Biochemist: The target is DNA-directed RNA polymerase subunit Rpo11 from a Euryarchaeota archaeon: MAIKVLLNDGPELRIRITGESHTALQMFRSRLNENKDVEYANYFVGHPELDEPEFYVRCKKGKDPAKILKGLCKNIASEFDGLTLP

The starting nanobody, numbered sequentially, is: EVQLAESGGGLVEPGGSLRLSCAASGRTISKMTMGWGRQAPGKQRELVATIYPDGSTNYVDSVKGRFTISRDNAKNTVYLQMNSLKPEDTAVYYCNARDFNEYYGYSESWGQGTQVTVSS

Backbone model:
Amino acid sequence: MAIKVLLNDGPELRIRITGESHTALQMFRSRLNENKDVEYANYFVGHPELDEPEFYVRCKKGKDPAKILKGLCKNIASEFDGLTLP
Amino acid sequence: EVQLAESGGGLVEPGGSLRLSCAASGRTISKMTMGWGRQAPGKQRELVATIYPDGSTNYVDSVKGRFTISRDNAKNTVYLQMNSLKPEDTAVYYCNARDFNEYYGYSESWGQGTQVTVSS
């Protein structure tokens, strides 16, 4: 996964993401929208001949979407480390 | 809702240059991903250049090195500098804006287009 920050402006974060599956992007979207501090999160794949996927997060006033996203990534990694599959 | 108005098209000889302008109104474009597309006769419209909010750009191979997309957020305007024009660049050129609207959805808007004709 490679990330380039396109916009980090108060409660809004927009990044360009490469190297992640559609399934992974859907999981990040779902988890972010469950967060009480997140008003909206979504991604768009765009025009594949020219664009790489973009991810957007808008948080409540005073909340930092980059910090929230980093925290989510840490939590997901911990969940996989502790997971015992049947 | 963003409104997009293109200008600067015209007739030019092969090897010539044109600069297209896209004036945006209704919303500021500083946080939007902007682009230029074109539609040649009998073909589908294709996006050829993109500029992101951080200023980075992407181009399709057929225009790379010849076209330069830029933006002036203070004027709410996007430009396409087209150099070394070829007859295959003949098309209607459209300004493109992509953003997440206030109702939590992705939106894409196109202008009305400006004709560029490259001919001897």

Structural biologist: Every structure and outcome here is a computed prediction, with no binding measured.

Biochemist: Does p.Thr33Trp + p.Thr50Tyr + p.Phe100Glu make the binder less effective?

Structural biologist: Yes, far less, by prediction. Binder Thr33 and Thr50 originally hydrogen-bond to target Glu54 and Asp51, while Phe100 lies against target Arg14, Asn42, Tyr43 and Tyr56. The mutant has no reliable pose; crowding or losing the phenyl ring could be responsible.

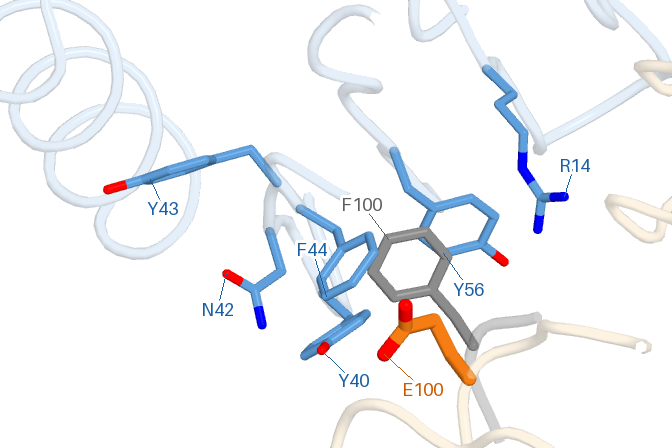
Here p.Phe100Glu is overlaid on the earlier pose near Arg14 and Tyr56, with old side chains gray, new orange and target residues blue. Each close-up shows one of several predicted models, with close polar atoms joined by dashes; the discussion ignores those that don't recur across predictions.

Biochemist: Does p.Thr33Ser alone reduce the binder's hold?

Structural biologist: No, the predicted hold is firmer. This CDR1 hydroxyl switches from target Glu54 to Arg14, and binder Phe100 reaches target Phe44, although binder Thr50 loses its hydrogen bond. Dropping the methyl may let the loops settle differently. This becomes the working design.

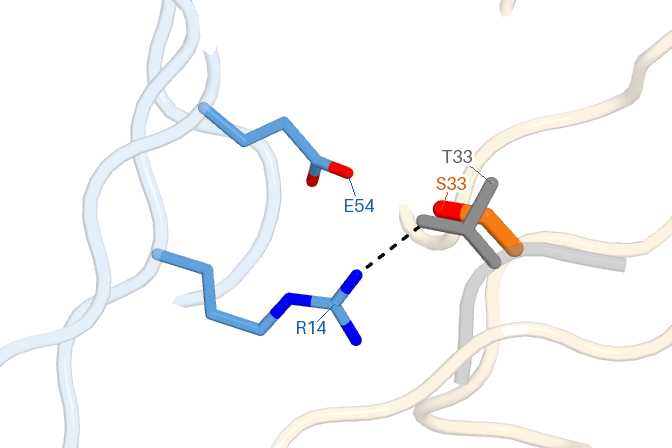
The p.Thr33Ser site with target Arg14 and Glu54.

Biochemist: Should p.Pro53Ser be avoided?

Structural biologist: Yes, predicted binding drops. In CDR2, Pro53 rests on target Leu6, and with serine the pose becomes uncertain. Proline probably supplies both a nonpolar surface and loop rigidity.

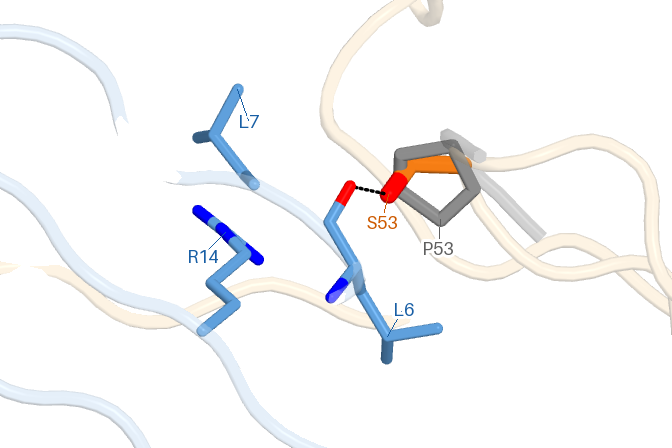
The p.Pro53Ser site beside target Leu6, Leu7 and Arg14.

Biochemist: Does p.Tyr103Arg disrupt association?

Structural biologist: No, modelled association is essentially unaffected. Neither side chain at this CDR3 position touches the target consistently, which may explain the tolerance. Tyrosine stays.

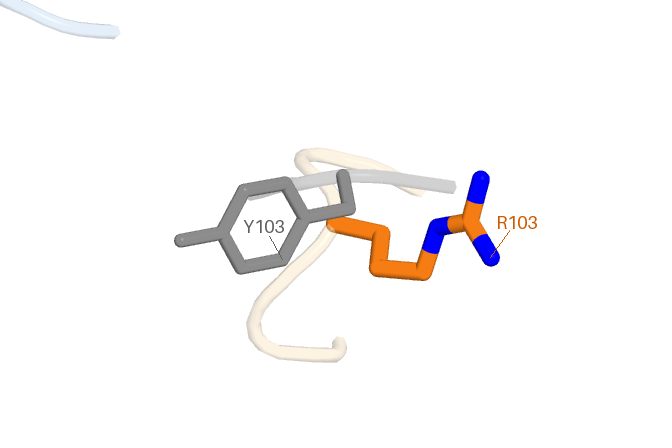
The p.Tyr103Arg site, with no target residue close enough to draw.

Biochemist: Does p.Asp54Tyr + p.Tyr106Phe + p.Glu108Asp weaken or strengthen association?

Structural biologist: It greatly weakens it in the model, leaving no dependable pose. Binder Asp54 normally pairs with target Lys4, Tyr106 contacts target Phe44, and Glu108 hydrogen-bonds to target His47. Losing the charge pair is plausibly costly, but these substitutions cannot be separated.

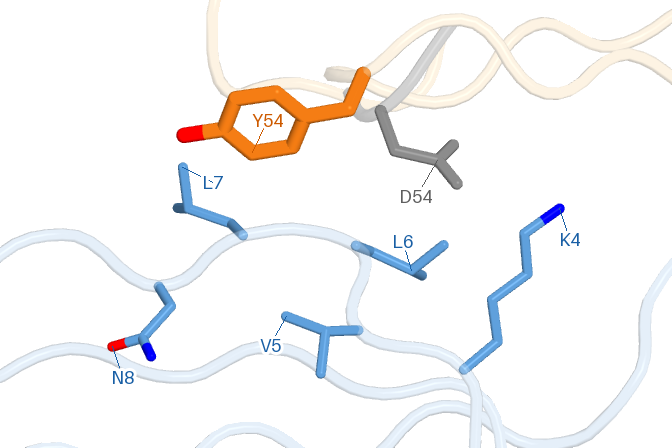
An overlay of p.Asp54Tyr on the earlier pose, near target Lys4 and Leu6.

Biochemist: Say we engineer in p.Lys31Arg + p.Asn58Thr + p.Tyr106Val. Gain, loss or no real change?

Structural biologist: No real predicted change, so we keep the working design. Binder Arg31 preserves lysine's salt bridges to target Asp9 and Glu12, Thr58 still hydrogen-bonds to the target Leu50 backbone, and Val106 still meets target Phe44. The replacements seem to do much the same jobs.

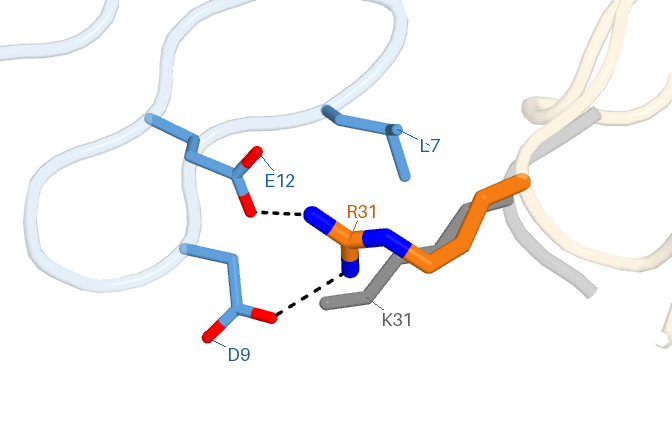
The p.Lys31Arg site with target Leu7, Asp9 and Glu12.

Biochemist: Is the binder less effective with p.Pro53Ser + p.Asn101Gly + p.Glu108Asn?

Structural biologist: Yes, far less in the prediction, with no trustworthy pose. Serine at 53 already hurts alone. Binder Asn101 has no stable contact to lose, but glycine may loosen CDR3, and replacing Glu108 risks its bond to target His47.

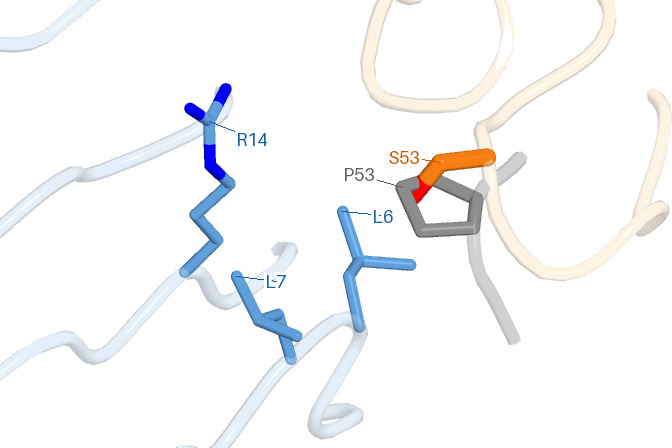
The p.Pro53Ser substitution near target Leu6, Leu7 and Arg14.

Biochemist: Does p.Arg98Gly loosen the hold?

Structural biologist: Yes, the computed hold falls sharply, and placement becomes uncertain. Arg98 in CDR3 forms a salt bridge with Asp51 in a target loop. Glycine removes the charge and adds flexibility, so this arginine looks like an anchor.

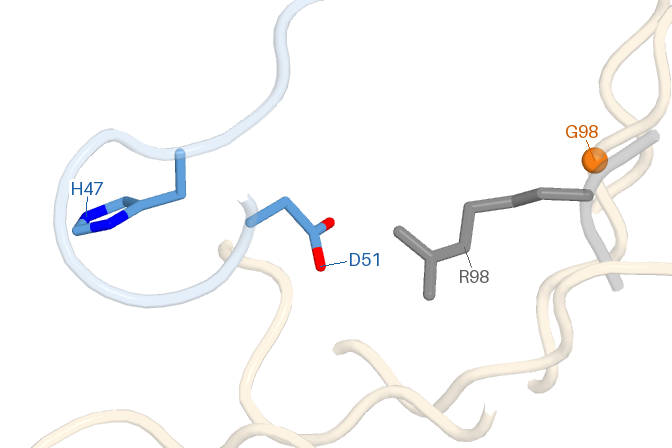
The p.Arg98Gly site with target His47 and Asp51.

Biochemist: Should we avoid p.Phe100Trp?

Structural biologist: Not necessarily; it is predicted to be neutral. Binder Phe100 contacts target Tyr43, Phe44 and Tyr56. Tryptophan additionally reaches Arg14, Tyr40 and Asn42 and hydrogen-bonds to Glu54. The extra contacts bring no clear benefit, so it is not adopted.

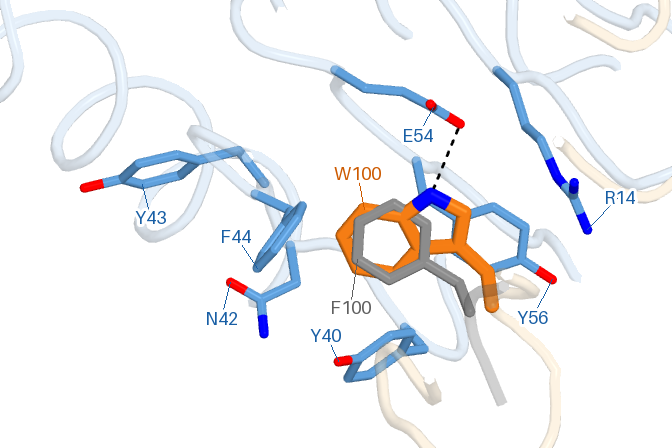
The p.Phe100Trp site among target Arg14, Phe44, Glu54 and Tyr56.

Biochemist: Is association disrupted by p.Phe100Tyr + p.Glu102Ser?

Structural biologist: No, the model says it is promoted, and we carry both forward. Binder Tyr100 lies against target Arg14, Phe44 and Glu54, a mixed surface that could suit a polar aromatic. Ser102 gives up a salt bridge to target Arg58 but removes a negative charge near target Glu39. Either substitution could account for the gain.

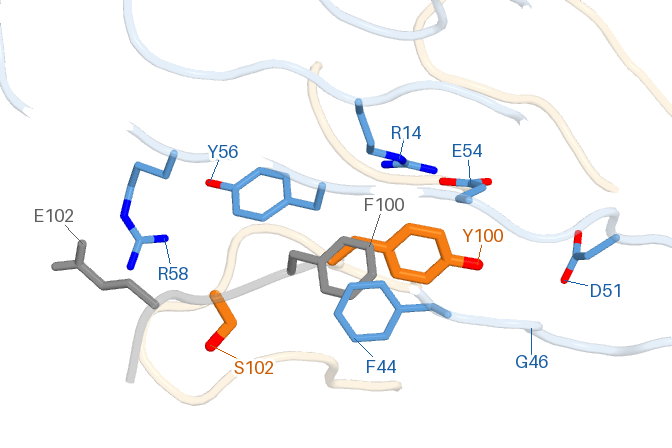
The p.Phe100Tyr + p.Glu102Ser sites with target Arg14, Phe44, Glu54 and Arg58.

Biochemist: Does p.Tyr52Ala + p.Tyr100Asn + p.Gly105Ala strengthen or weaken association?

Structural biologist: The prediction is much weaker association, without a settled pose. Binder Tyr52 normally leans on target Arg16 and hydrogen-bonds to Asp51, while Gly105 only grazes target Tyr40. Removing the rings at both 52 and 100 probably strips away too much contact surface.

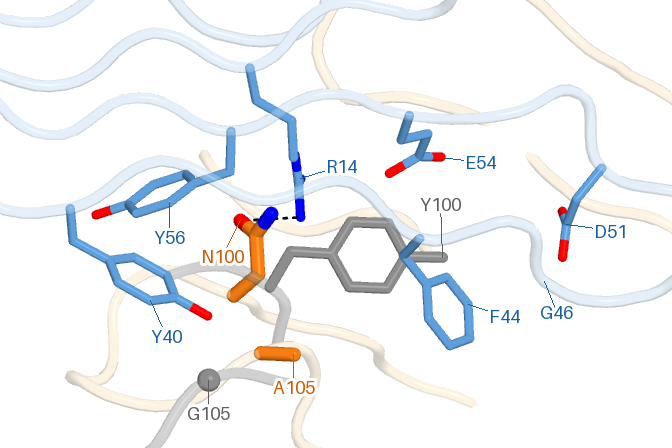
The p.Tyr100Asn + p.Gly105Ala sites near target Arg14, Tyr40 and Phe44.

Biochemist: Suppose we introduce p.Tyr59Ile + p.Tyr106Trp. Gain or loss?

Structural biologist: A predicted loss. Binder position 59 still brushes target Leu50, and 106 still meets Phe44. Elsewhere, binder Thr50, Tyr100 and Asn101 lose contact with target Leu50, Glu54 and Glu12, respectively, perhaps through a small shift in seating.

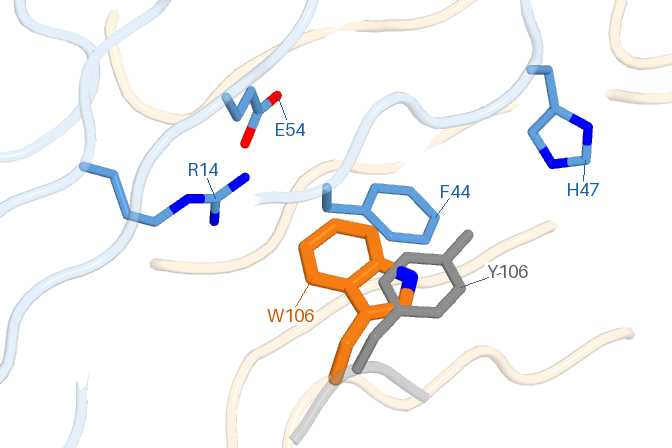
The p.Tyr106Trp site near target Phe44 and His47.

Biochemist: Does p.Asp54Ser + p.Tyr103Arg + p.Gly105Gln make binding less effective?

Structural biologist: Yes, much less, as modelled. Binder Ser54 keeps its contacts with target Leu6 but trades the Lys4 salt bridge for a hydrogen bond to the Val5 backbone. Binder positions 103 and 105 lose their faint contacts. The missing charge is a suspect, though it is not isolated.

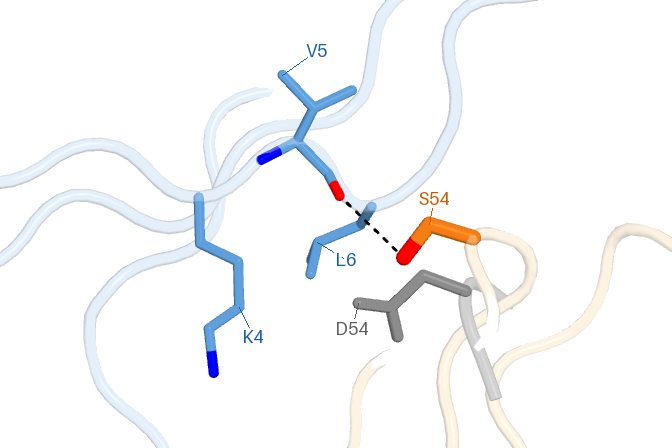
The p.Asp54Ser site beside target Lys4, Val5 and Leu6.

Biochemist: Does p.Pro53Tyr reduce the hold?

Structural biologist: Yes, the predicted hold is greatly reduced and no clear pose emerges. Binder Pro53 now sits against target Leu6 and Arg14. Since both small serine and bulky tyrosine fare worse, proline's shape and backbone constraint probably matter.

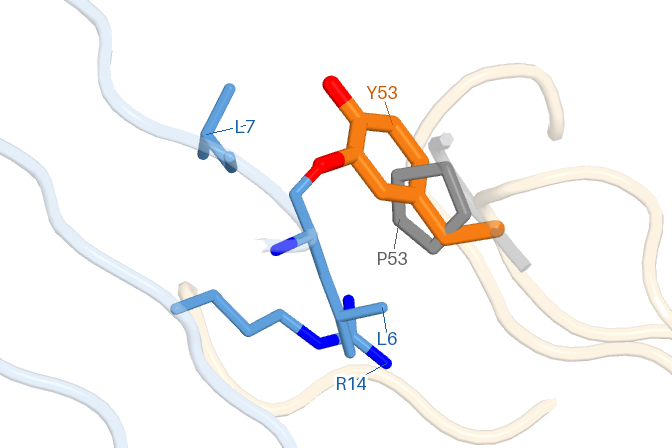
The p.Pro53Tyr site with target Leu6, Leu7 and Arg14.

Biochemist: Is p.Pro53Ser + p.Tyr100Phe + p.Asn101Gly one to avoid?

Structural biologist: Yes, predicted binding drops steeply. Binder Ser53 hydrogen-bonds to the target Leu6 backbone in place of proline's packing, and Phe100 loses target Arg14. Gly101 forfeits the hydrogen bond that asparagine now makes to target Glu12. All three may contribute.

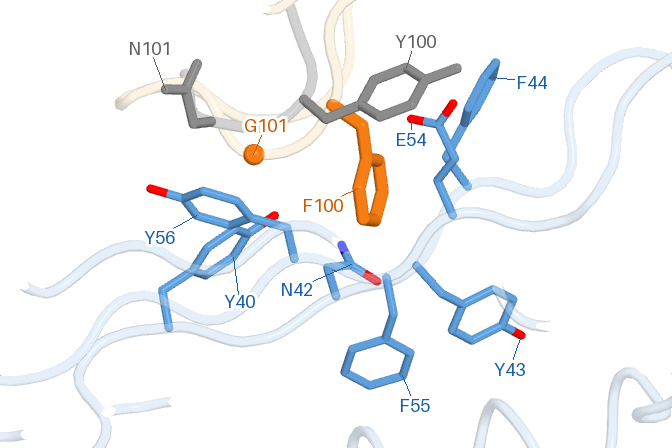
The p.Tyr100Phe + p.Asn101Gly sites near target Phe44, Glu54 and Tyr56.

Biochemist: Does p.Asn58Arg + p.Asn101Ser + p.Tyr106Lys disrupt association?

Structural biologist: No, computed association improves, making this the working design. Binder Arg58 retains the target Leu50 contacts and adds a salt bridge to Glu52, despite nearby positive Arg16. Binder Ser101 loses target Glu12, keeps Tyr56 and hydrogen-bonds through its backbone to the target's own Arg58. Binder Lys106 leaves target Phe44. Matching the acidic loop's charge may help, but credit cannot be assigned.

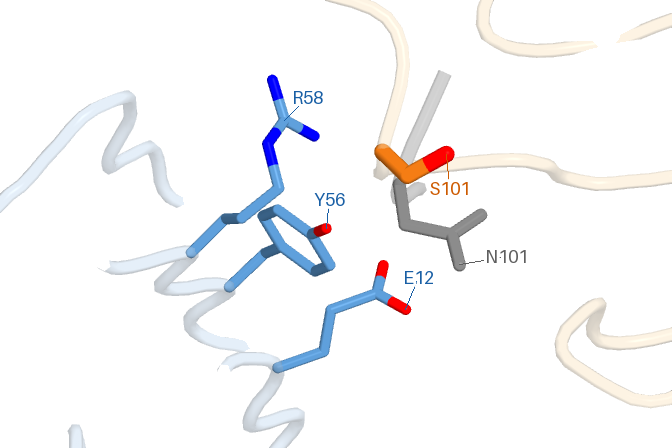
The p.Asn101Ser site with target Glu12, Tyr56 and Arg58.

Biochemist: Does p.Tyr100Met + p.Ser101Met + p.Ser107Trp weaken or strengthen association?

Structural biologist: It is predicted to weaken it greatly. Binder Met100 loses target Phe44 while reaching Phe55 and Tyr56, Met101 adds Glu12, and Trp107 adds Tyr43. Meanwhile, hydrogen bonds from binder Ser33 to target Arg14 and binder Asp54 to target Leu6 disappear. The reshaped CDR3 may displace the other loops.

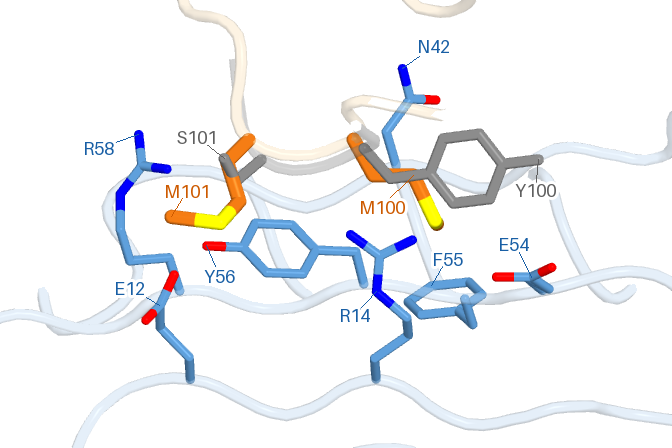
The p.Tyr100Met + p.Ser101Met sites near target Glu12, Arg14, Glu54 and Tyr56.

Biochemist: Say we introduce p.Ser33Thr. Gain, loss or neither?

Structural biologist: A predicted loss, consistent with the earlier preference for serine. Both side chains hydrogen-bond to target Arg14 here, so the contacts do not explain it.

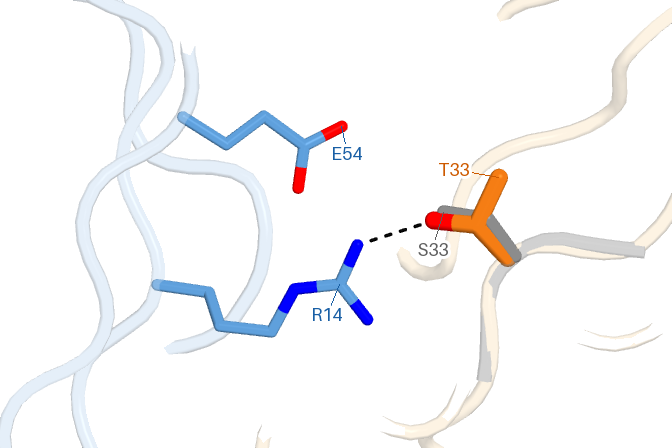
The p.Ser33Thr site with target Arg14 and Glu54.

Biochemist: Does p.Pro53Asp + p.Tyr103Arg render the binder less effective?

Structural biologist: Yes, far less by prediction, with no credible pose. Aspartate puts a charge where proline meets target Leu6, and binder Tyr103, now resting on target Tyr40, is replaced too. Proline's sensitivity makes it the likelier cause, although Tyr103 may matter more than before.

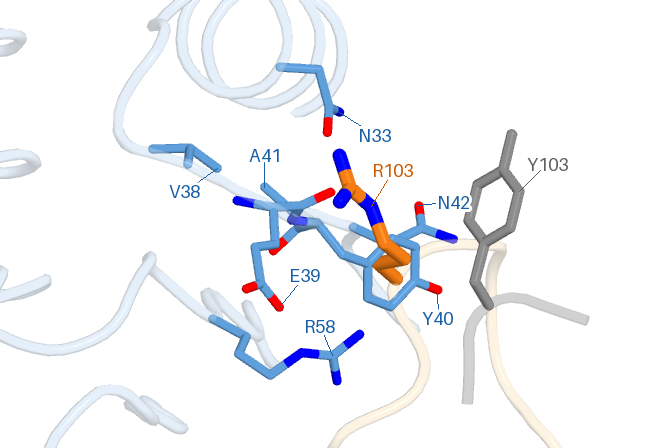
An overlay of p.Tyr103Arg on the earlier pose, near target Glu39, Tyr40 and Arg58.

Biochemist: Which design is best overall?

Structural biologist: The one carrying p.Thr33Ser + p.Asn58Arg + p.Phe100Tyr + p.Asn101Ser + p.Glu102Ser + p.Tyr106Lys. It is predicted to be far better than the start, with a confidently modelled interface: EVQLAESGGGLVEPGGSLRLSCAASGRTISKMSMGWGRQAPGKQRELVATIYPDGSTRYVDSVKGRFTISRDNAKNTVYLQMNSLKPEDTAVYYCNARDYSSYYGKSESWGQGTQVTVSS

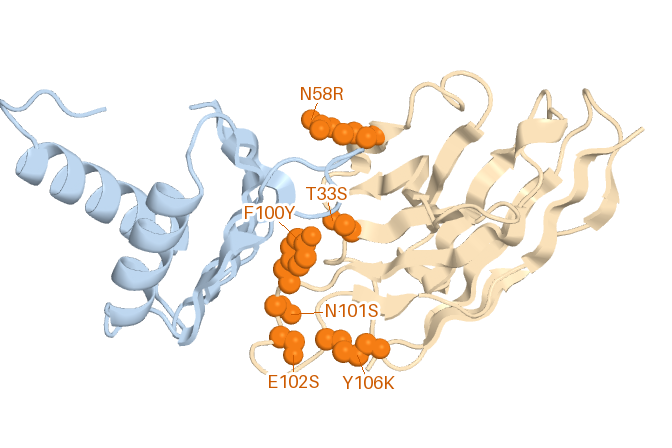
The final complex, target pale blue and binder pale orange, with side chains that differ from the start as orange spheres.

Biochemist: What does this target want from a binder?

Structural biologist: The predictions favor complementary charges: binder Lys31 or Arg31 facing target Asp9 and Glu12, Asp54 facing Lys4, Arg98 facing Asp51, and possibly Arg58 facing Glu52. They favor serine at binder 33 beside target Arg14, Pro53 against target Leu6, and an aromatic at 100 against target Phe44, with tyrosine in the best design. Binder Tyr52, Glu108 and framework Leu47 and Val60 complete the grip on the target's His47 to Glu52 loop, while position 106 accepts varied side chains.

The clearest things to avoid are replacing Pro53, stripping Arg98 and restoring Thr33. Losing Asp54 or the ring at 100 also looks risky, though that evidence comes from combined substitutions. Bigger side chains and extra contacts do not by themselves improve predicted binding.